# Substitutions in a minibinder against a MazG domain protein

The target was NTP pyrophosphohydrolase MazG putative catalytic core domain-containing protein.

Target sequence: MVVKPSERWRERVAEEARGLAAGTVDPSCAWAVELFPEPMLTATDAVLAAFDAEVGELREPSDARGFEAVERVVRSLNRVNEEFGGAAYETEEREELCAYIDGVLSWHGLDVAALAARRGLGRHEITDRWRDW

Starting binder sequence: MDEDEELDEELSDFLERFILEVAEEAKGKSRPEKHKLRRKLFAFADEIGEINPDISRRLKKVARKYF

Co-folded model of the target and the binder:
Amino acid sequence: MVVKPSERWRERVAEEARGLAAGTVDPSCAWAVELFPEPMLTATDAVLAAFDAEVGELREPSDARGFEAVERVVRSLNRVNEEFGGAAYETEEREELCAYIDGVLSWHGLDVAALAARRGLGRHEITDRWRDW
Amino acid sequence: MDEDEELDEELSDFLERFILEVAEEAKGKSRPEKHKLRRKLFAFADEIGEINPDISRRLKKVARKYF
Repeated sequence: MVVKPSERWRERVAEEARGLAAGTVDPSCAWAVELFPEPMLTATDAVLAAFDAEVGELREPSDARGFEAVERVVRSLNRVNEEFGGAAYETEEREELCAYIDGVLSWHGLDVAALAARRGLGRHEITDRWRDW
Repeated sequence: MDEDEELDEELSDFLERFILEVAEEAKGKSRPEKHKLRRKLFAFADEIGEINPDISRRLKKVARKYF
């Protein structure tokens, strides 16, 4: 099972909220609640869950079917990002989303490095073509 | 209009250099500080977008490379 980064982000918001309530976090230094409003987390959750479900239903997929799934999740995240102002995912979150996509493919048995190499891509480049986040 | 295109390209290059300088300044800063810088940068891009949406889009695209 691959943990969705939006779950970790939700936990980060809750941790910040506890710190604010306990007086251990300066309100001027609060950042997680601003970056991760619940509607954005819910939209991201749904996209990532749909990707996991789609990949999990593939049985010995061709490279083309694998890349179609990647394209779909990446473009869905484009739409979430645009819905929330075009700045929803910062560097760390972008890296975590890319790692999740790789991890889901790997968890369901795809050899991501080999898949990428057959298209002349590095493993870390499998989302680049479509990504606008 | 070649002059307008050249001016747009010069402005785009300036904005990219500007963002690179902001990214260098952000190195070593805490996550709240980096987030605040990013918010200011995207707010600036939004202000530009009221005048020139293309430049705003270009600025945001470059900013996403570093933030």

All structures and binding outcomes below were predicted by computation, and none was measured in an experiment.

## p.Pro32Ala

Computed binding went up with p.Pro32Ala, and this candidate became the parent sequence. In binder helix 2, both proline and alanine rested against target Cys29 and Trp31, while binder Arg38 lost a hydrogen bond to the backbone of target Ala87. The contacts did not explain the gain, although alanine may have suited the helix better while covering the same patch.

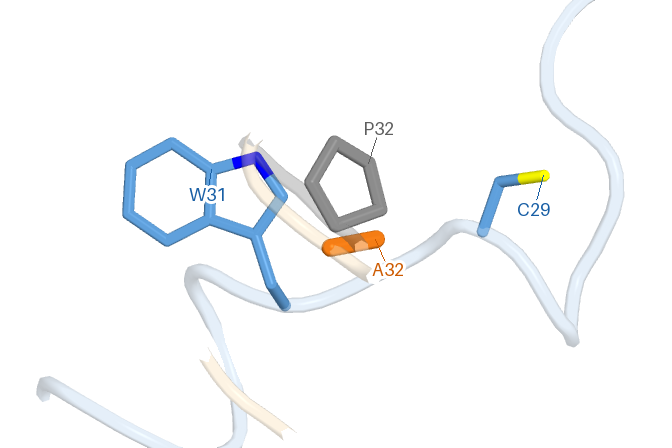
Close-up of p.Pro32Ala, with the old side chain in gray, the new one in orange, and target Cys29 and Trp31 in blue. These views use one predicted model apiece and draw its polar contacts as dashes; the text counts only contacts that most of the models share.

## p.Arg39Gln

The substitution p.Arg39Gln left computed binding about level and was not kept. Arginine in helix 2 had formed a salt bridge with target Glu34, whereas glutamine found no steady partner. Binder Arg31 gained packing against target Glu92, and binder Phe42 against target Gly86. Either the bridge contributed little or these gains offset its loss.

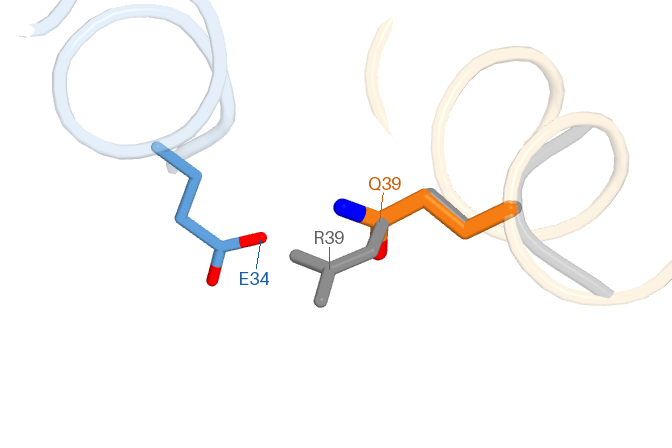
The p.Arg39Gln site beside target Glu34.

## p.Phe67Asp

With p.Phe67Asp, computed binding went down sharply. The binder's terminal phenylalanine had used its backbone to hydrogen-bond with target Thr91; aspartate bonded to that residue through its side chain instead. Binder Arg64 also lost its hydrogen bond to target Gly86 and its salt bridge with target Asp132. A side-chain carboxylate was apparently a poor replacement for the backbone pairing, and Phe67 stayed.

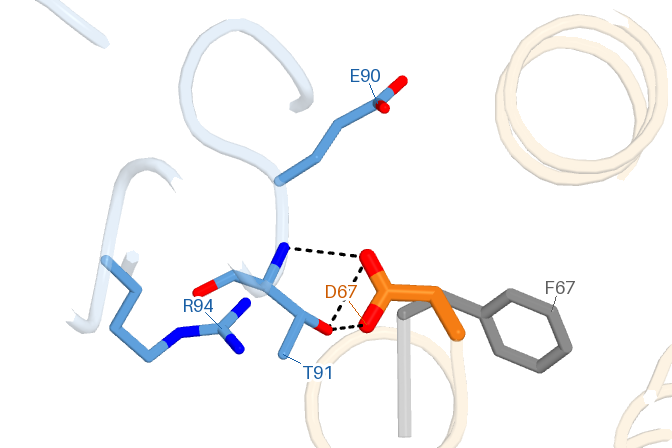
The p.Phe67Asp site with target Glu90, Thr91 and Arg94.

## p.Lys29Phe

Computed binding hardly moved with p.Lys29Phe, so the parent sequence stood. Neither residue at this binder loop position made steady contact with the target, which probably left the new aromatic ring nothing to bury itself against.

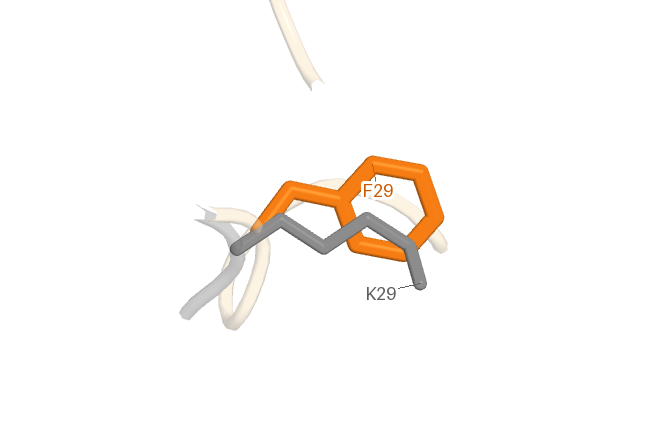
Close-up of p.Lys29Phe, with no target residue near enough to draw.

## p.His35Trp

The p.His35Trp candidate sent computed binding far down and was discarded. Histidine in helix 2 had lain against target Trp31 and Leu35 while hydrogen-bonding to Glu34 and Glu90. Tryptophan touched target Trp31 and Glu34 but made neither bond. Nearby contacts shifted both ways, with binder Ala32 losing target Trp31 and binder Arg39 losing its salt bridge. The site seemed to need a compact polar ring more than added bulk.

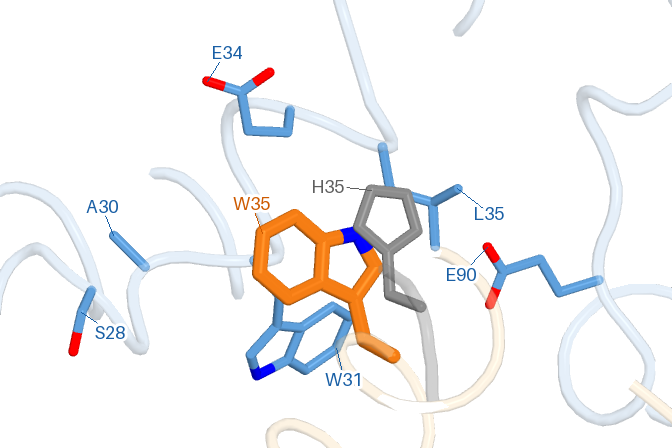
The p.His35Trp site among target Ser28, Ala30, Trp31, Glu34, Leu35 and Glu90.

## p.Arg64Asn

After p.Arg64Asn, computed binding went up, and Asn64 joined Ala32 in the parent sequence. This helix 3 position kept its hydrogen bonds to the target Gly86 backbone and to target Arg94, but gave up packing against Asp132 and Trp133 and a salt bridge with Asp132. Meanwhile, binder Arg38 gained a hydrogen bond to target Ala87 and a salt bridge with Glu90, and binder Phe42 reached target Gly86. The shorter, neutral side chain may have let helix 2 settle more favorably.

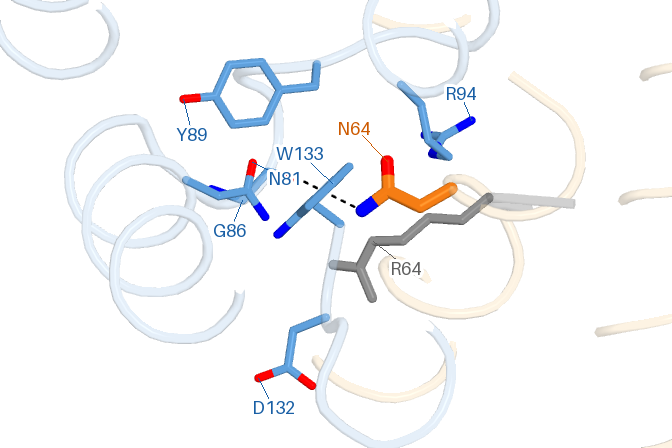
The p.Arg64Asn site with target Asn81, Gly86, Tyr89, Arg94, Asp132 and Trp133.

## p.Leu59Ile

The substitution p.Leu59Ile made little difference to computed binding and was dropped. Neither isomer at this helix 3 position engaged the target steadily, consistent with a conservative exchange outside the interface.

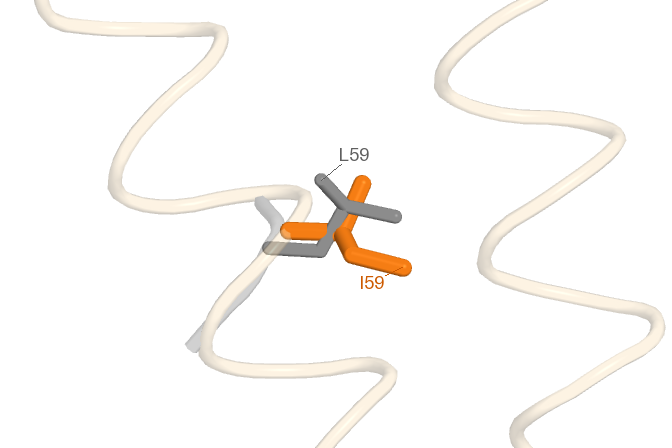
Close-up of p.Leu59Ile, with no target residue in drawing range.

## p.Asp4Gln/p.Phe42Ile

Together, p.Asp4Gln/p.Phe42Ile brought computed binding down steeply, and neither was kept. Position 4 in helix 1 had no lasting target contact in either form. In helix 2, phenylalanine had covered target Gly86 and Ala87, while isoleucine reached only Ala87. That loss was the likelier cause, though this candidate alone could not separate the substitutions.

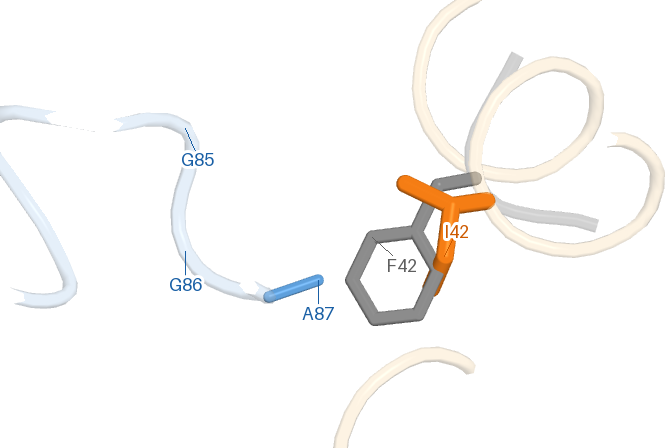
The p.Phe42Ile site against target Gly85, Gly86 and Ala87.

## p.Phe42Ile

On its own, p.Phe42Ile also drove computed binding far down, so it was sufficient for a large loss. Contact with target Gly86 again disappeared while that with Ala87 remained. Glycine leaves its backbone exposed, and a flat ring can probably cover such a surface better than a short, branched side chain. The parent sequence retained Phe42.

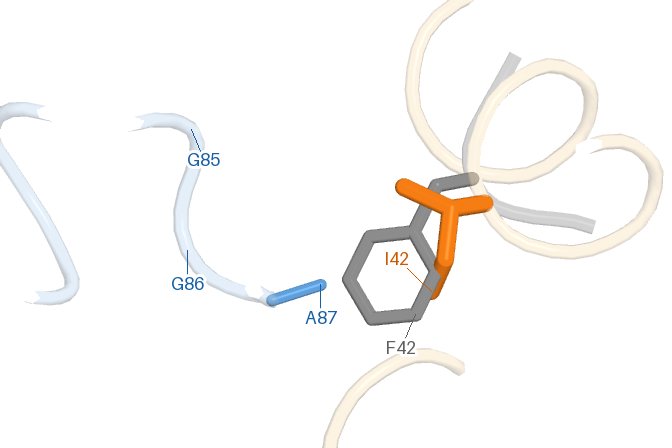
Target Gly85, Gly86 and Ala87 around p.Phe42Ile.

## p.Tyr66Gln

Computed binding held roughly steady with p.Tyr66Gln, which was not adopted. Both residues at this helix 3 position only grazed target Thr91, suggesting that the ring added little to the interface.

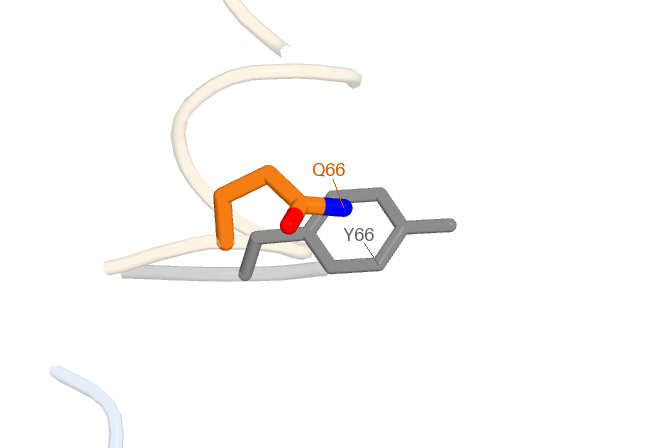
Close-up of p.Tyr66Gln, with no target residue close enough to be shown.

## p.His35Val/p.Lys36His

For p.His35Val/p.Lys36His, computed binding went down by a wide margin, and the pair was set aside. In helix 2, Val35 made contact with target Trp31, Glu34 and Leu35 but could not supply histidine's hydrogen bonds to Glu34 and Glu90. Binder Lys36 had bonded to the target Ser28 backbone, whereas His36 merely brushed target Glu34. Binder Phe67 also lost a hydrogen bond to target Thr91. The missing polar contacts plausibly explained the drop, but neither substitution could be singled out.

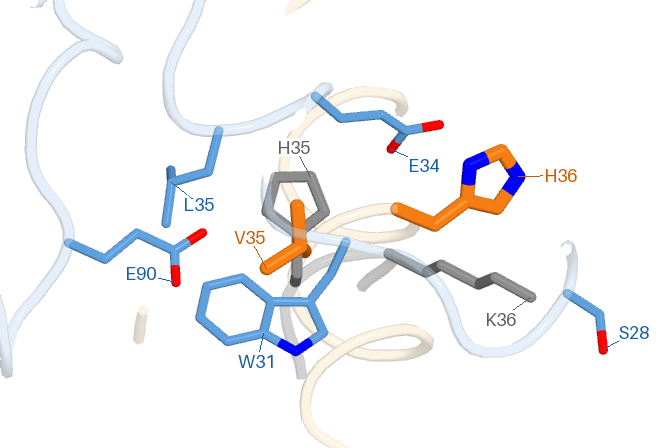
The p.His35Val/p.Lys36His sites with target Ser28, Trp31, Glu34, Leu35 and Glu90.

## p.Arg39Gln/p.Leu41Ile

The p.Arg39Gln/p.Leu41Ile candidate roughly matched the parent sequence in computed binding and did not replace it. The salt bridge from position 39 to target Glu34 gave way to a glancing contact, and position 41, also in helix 2, had no steady target partner before or after. The bridge again looked dispensable.

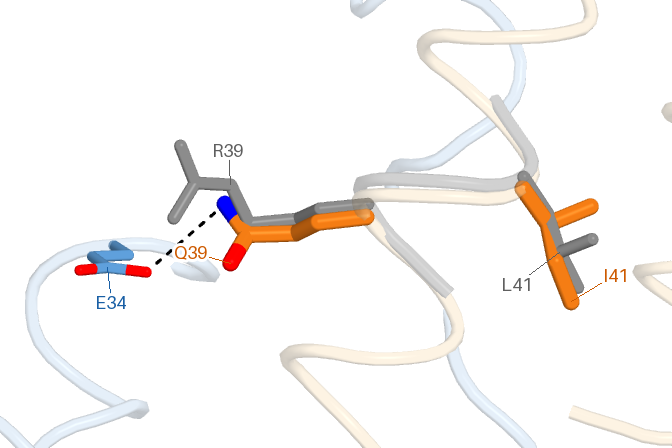
The p.Arg39Gln/p.Leu41Ile sites with target Glu34.

## p.Lys60Ile

Computed binding went down with p.Lys60Ile, so lysine stayed. From helix 3, it had donated a hydrogen bond to the backbone of target Gly85; isoleucine only skimmed Gly86. A branched hydrocarbon was presumably a poor match for the exposed polar backbone of this target loop.

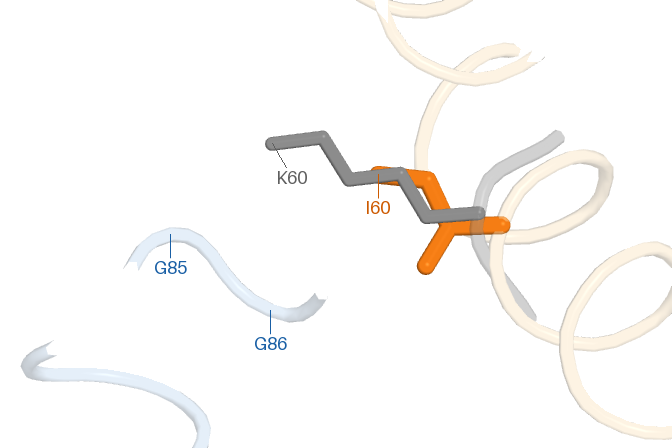
The p.Lys60Ile site near target Gly85 and Gly86.

## p.Glu3Pro/p.Lys27Ser

The pair p.Glu3Pro/p.Lys27Ser left computed binding essentially unchanged and was not carried forward. Position 3 in helix 1 and position 27 in a binder loop made no stable target contacts in either form, so the lost charges probably mattered little to the interface.

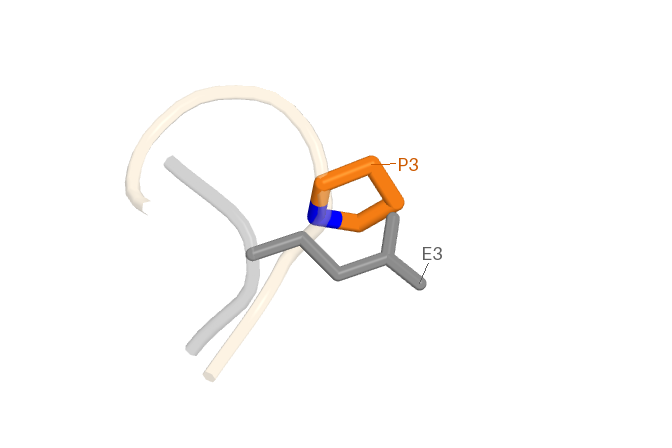
Close-up of p.Glu3Pro, with no target residue near enough to appear.

## p.Arg31Ser

With p.Arg31Ser, computed binding went far down, and the candidate was rejected. Arginine in helix 2 had leaned on target Trp31 and formed salt bridges with Glu90, Glu92 and Glu93. The serine variant could not be placed reliably on the target, leaving its contacts unknown. Serine lacks both the reach and the charge to serve that acidic cluster, which suggested that Arg31 was an anchor.

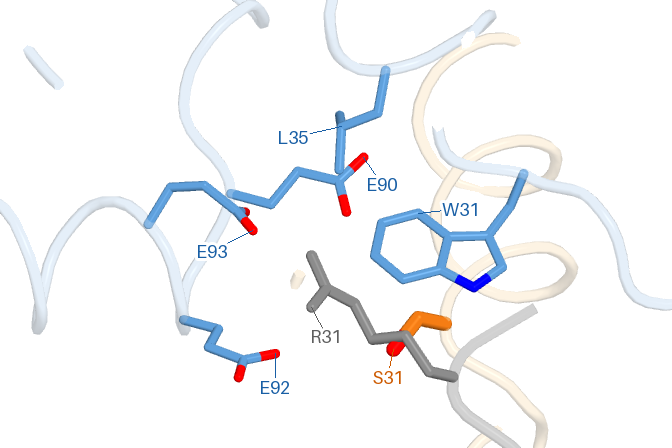
The p.Arg31Ser site with target Trp31, Leu35, Glu90, Glu92 and Glu93.

## p.Arg38Met

The substitution p.Arg38Met took computed binding down heavily and was not kept. Arginine in helix 2 had hydrogen-bonded to the backbones of target Ala87 and Tyr89, lain against Ala87 and Glu90, and formed a salt bridge with Glu90. Methionine preserved only the Ala87 packing, and binder Lys60 lost its bond to target Gly85. Removing a positive charge near target Arg94 apparently did not make up for the lost polar contacts.

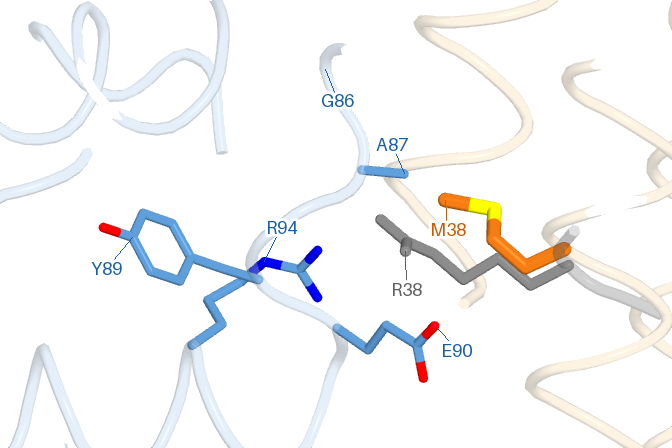
The p.Arg38Met site among target Gly86, Ala87, Tyr89, Glu90 and Arg94.

## p.Leu20Ile/p.Arg39Gln

No clear change in computed binding followed p.Leu20Ile/p.Arg39Gln, and the parent sequence stood. Position 20 in helix 1 had no steady target contact with either side chain. Binder Gln39 this time hydrogen-bonded to target Glu34 in place of the salt bridge, further suggesting that a neutral polar residue sufficed there.

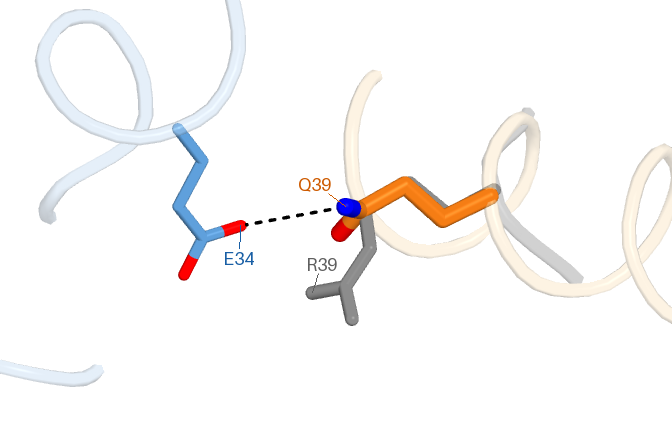
Target Glu34 beside p.Arg39Gln.

## p.Phe42Leu/p.Phe67Ser

Computed binding went down sharply for p.Phe42Leu/p.Phe67Ser, so both phenylalanines stayed. Leu42 in helix 2 lost target Gly86 and scarcely reached Ala87. The terminal Ser67 kept a hydrogen bond to target Thr91 but lost the backbone-to-backbone pairing. Bonds from binder Arg38 to target Tyr89 and from binder Lys60 to target Gly85 also vanished. Both positions had been sensitive before, and their shares of this loss could not be separated.

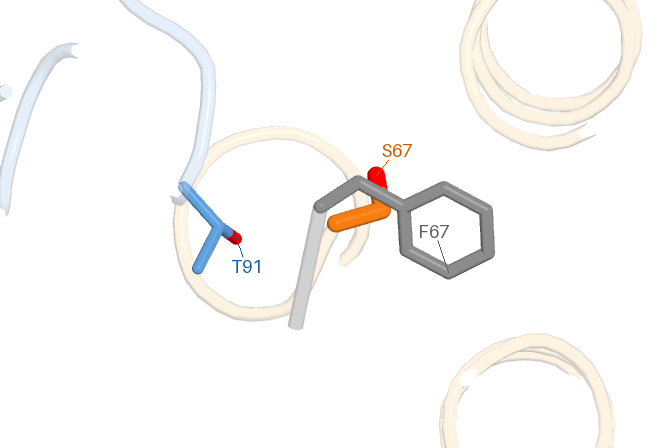
The p.Phe67Ser site beside target Thr91.

## p.Leu20Ile/p.Arg38Lys

With p.Leu20Ile/p.Arg38Lys, computed binding went up, and both substitutions entered the parent sequence. Position 20 still had no steady target contact. In helix 2, Lys38 kept the packing against target Ala87 and Glu90 and the hydrogen bond to the Tyr89 backbone, and remained near the like charge of Arg94. It lost the Ala87 hydrogen bond and the Glu90 salt bridge. Binder Lys60 also lost its bond to target Gly85, and binder Arg31 came near target Arg12.

These contacts did not account for the gain. The earlier neutral candidate containing Ile20 hinted at a role for Lys38, but neither substitution was tested alone.

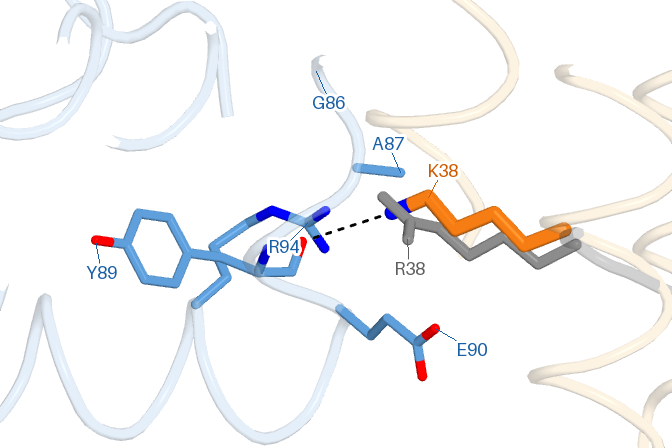
The p.Arg38Lys site among target Gly86, Ala87, Tyr89, Glu90 and Arg94.

## p.Leu20Ile/p.Pro32Ala/p.Arg38Lys/p.Arg64Asn

The best candidate carried p.Leu20Ile/p.Pro32Ala/p.Arg38Lys/p.Arg64Asn. Its computed binding had gone far up from the start, and its interface was predicted with confidence.

Final binder sequence: MDEDEELDEELSDFLERFIIEVAEEAKGKSRAEKHKLKRKLFAFADEIGEINPDISRRLKKVANKYF

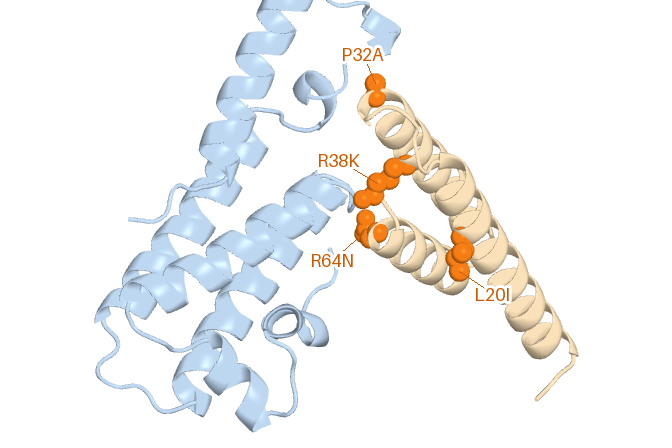
The whole final complex, with the target in pale blue, the binder in pale orange, and side chains that differ from the start as orange spheres.

## What the predictions favored

The predictions favored an interface carried mainly by binder helix 2. Position 31 suited a long, positive arginine facing target Glu90, Glu92 and Glu93. Position 35 suited histidine, which combined packing against target Trp31 with hydrogen bonds to Glu34 and Glu90. Position 38 favored a positive hydrogen-bond donor able to reach the target Tyr89 backbone, with lysine in the best candidate. Position 42 called for a flat aromatic ring over target Gly86 and Ala87, and alanine was preferred to proline at 32.

Toward the binder's end, the models preferred lysine to isoleucine at 60, a short, neutral asparagine to arginine at 64, and phenylalanine at 67 with its backbone paired to target Thr91. Position 39 tolerated glutamine, and substitutions confined to sites with little or no target contact left computed binding about level. The changes to avoid, by these predictions, were serine at 31, bulky or nonpolar replacements for the hydrogen-bonding residues at 35, 38 and 60, an aliphatic side chain at 42, and small polar residues that disturbed the backbone pairing at 67.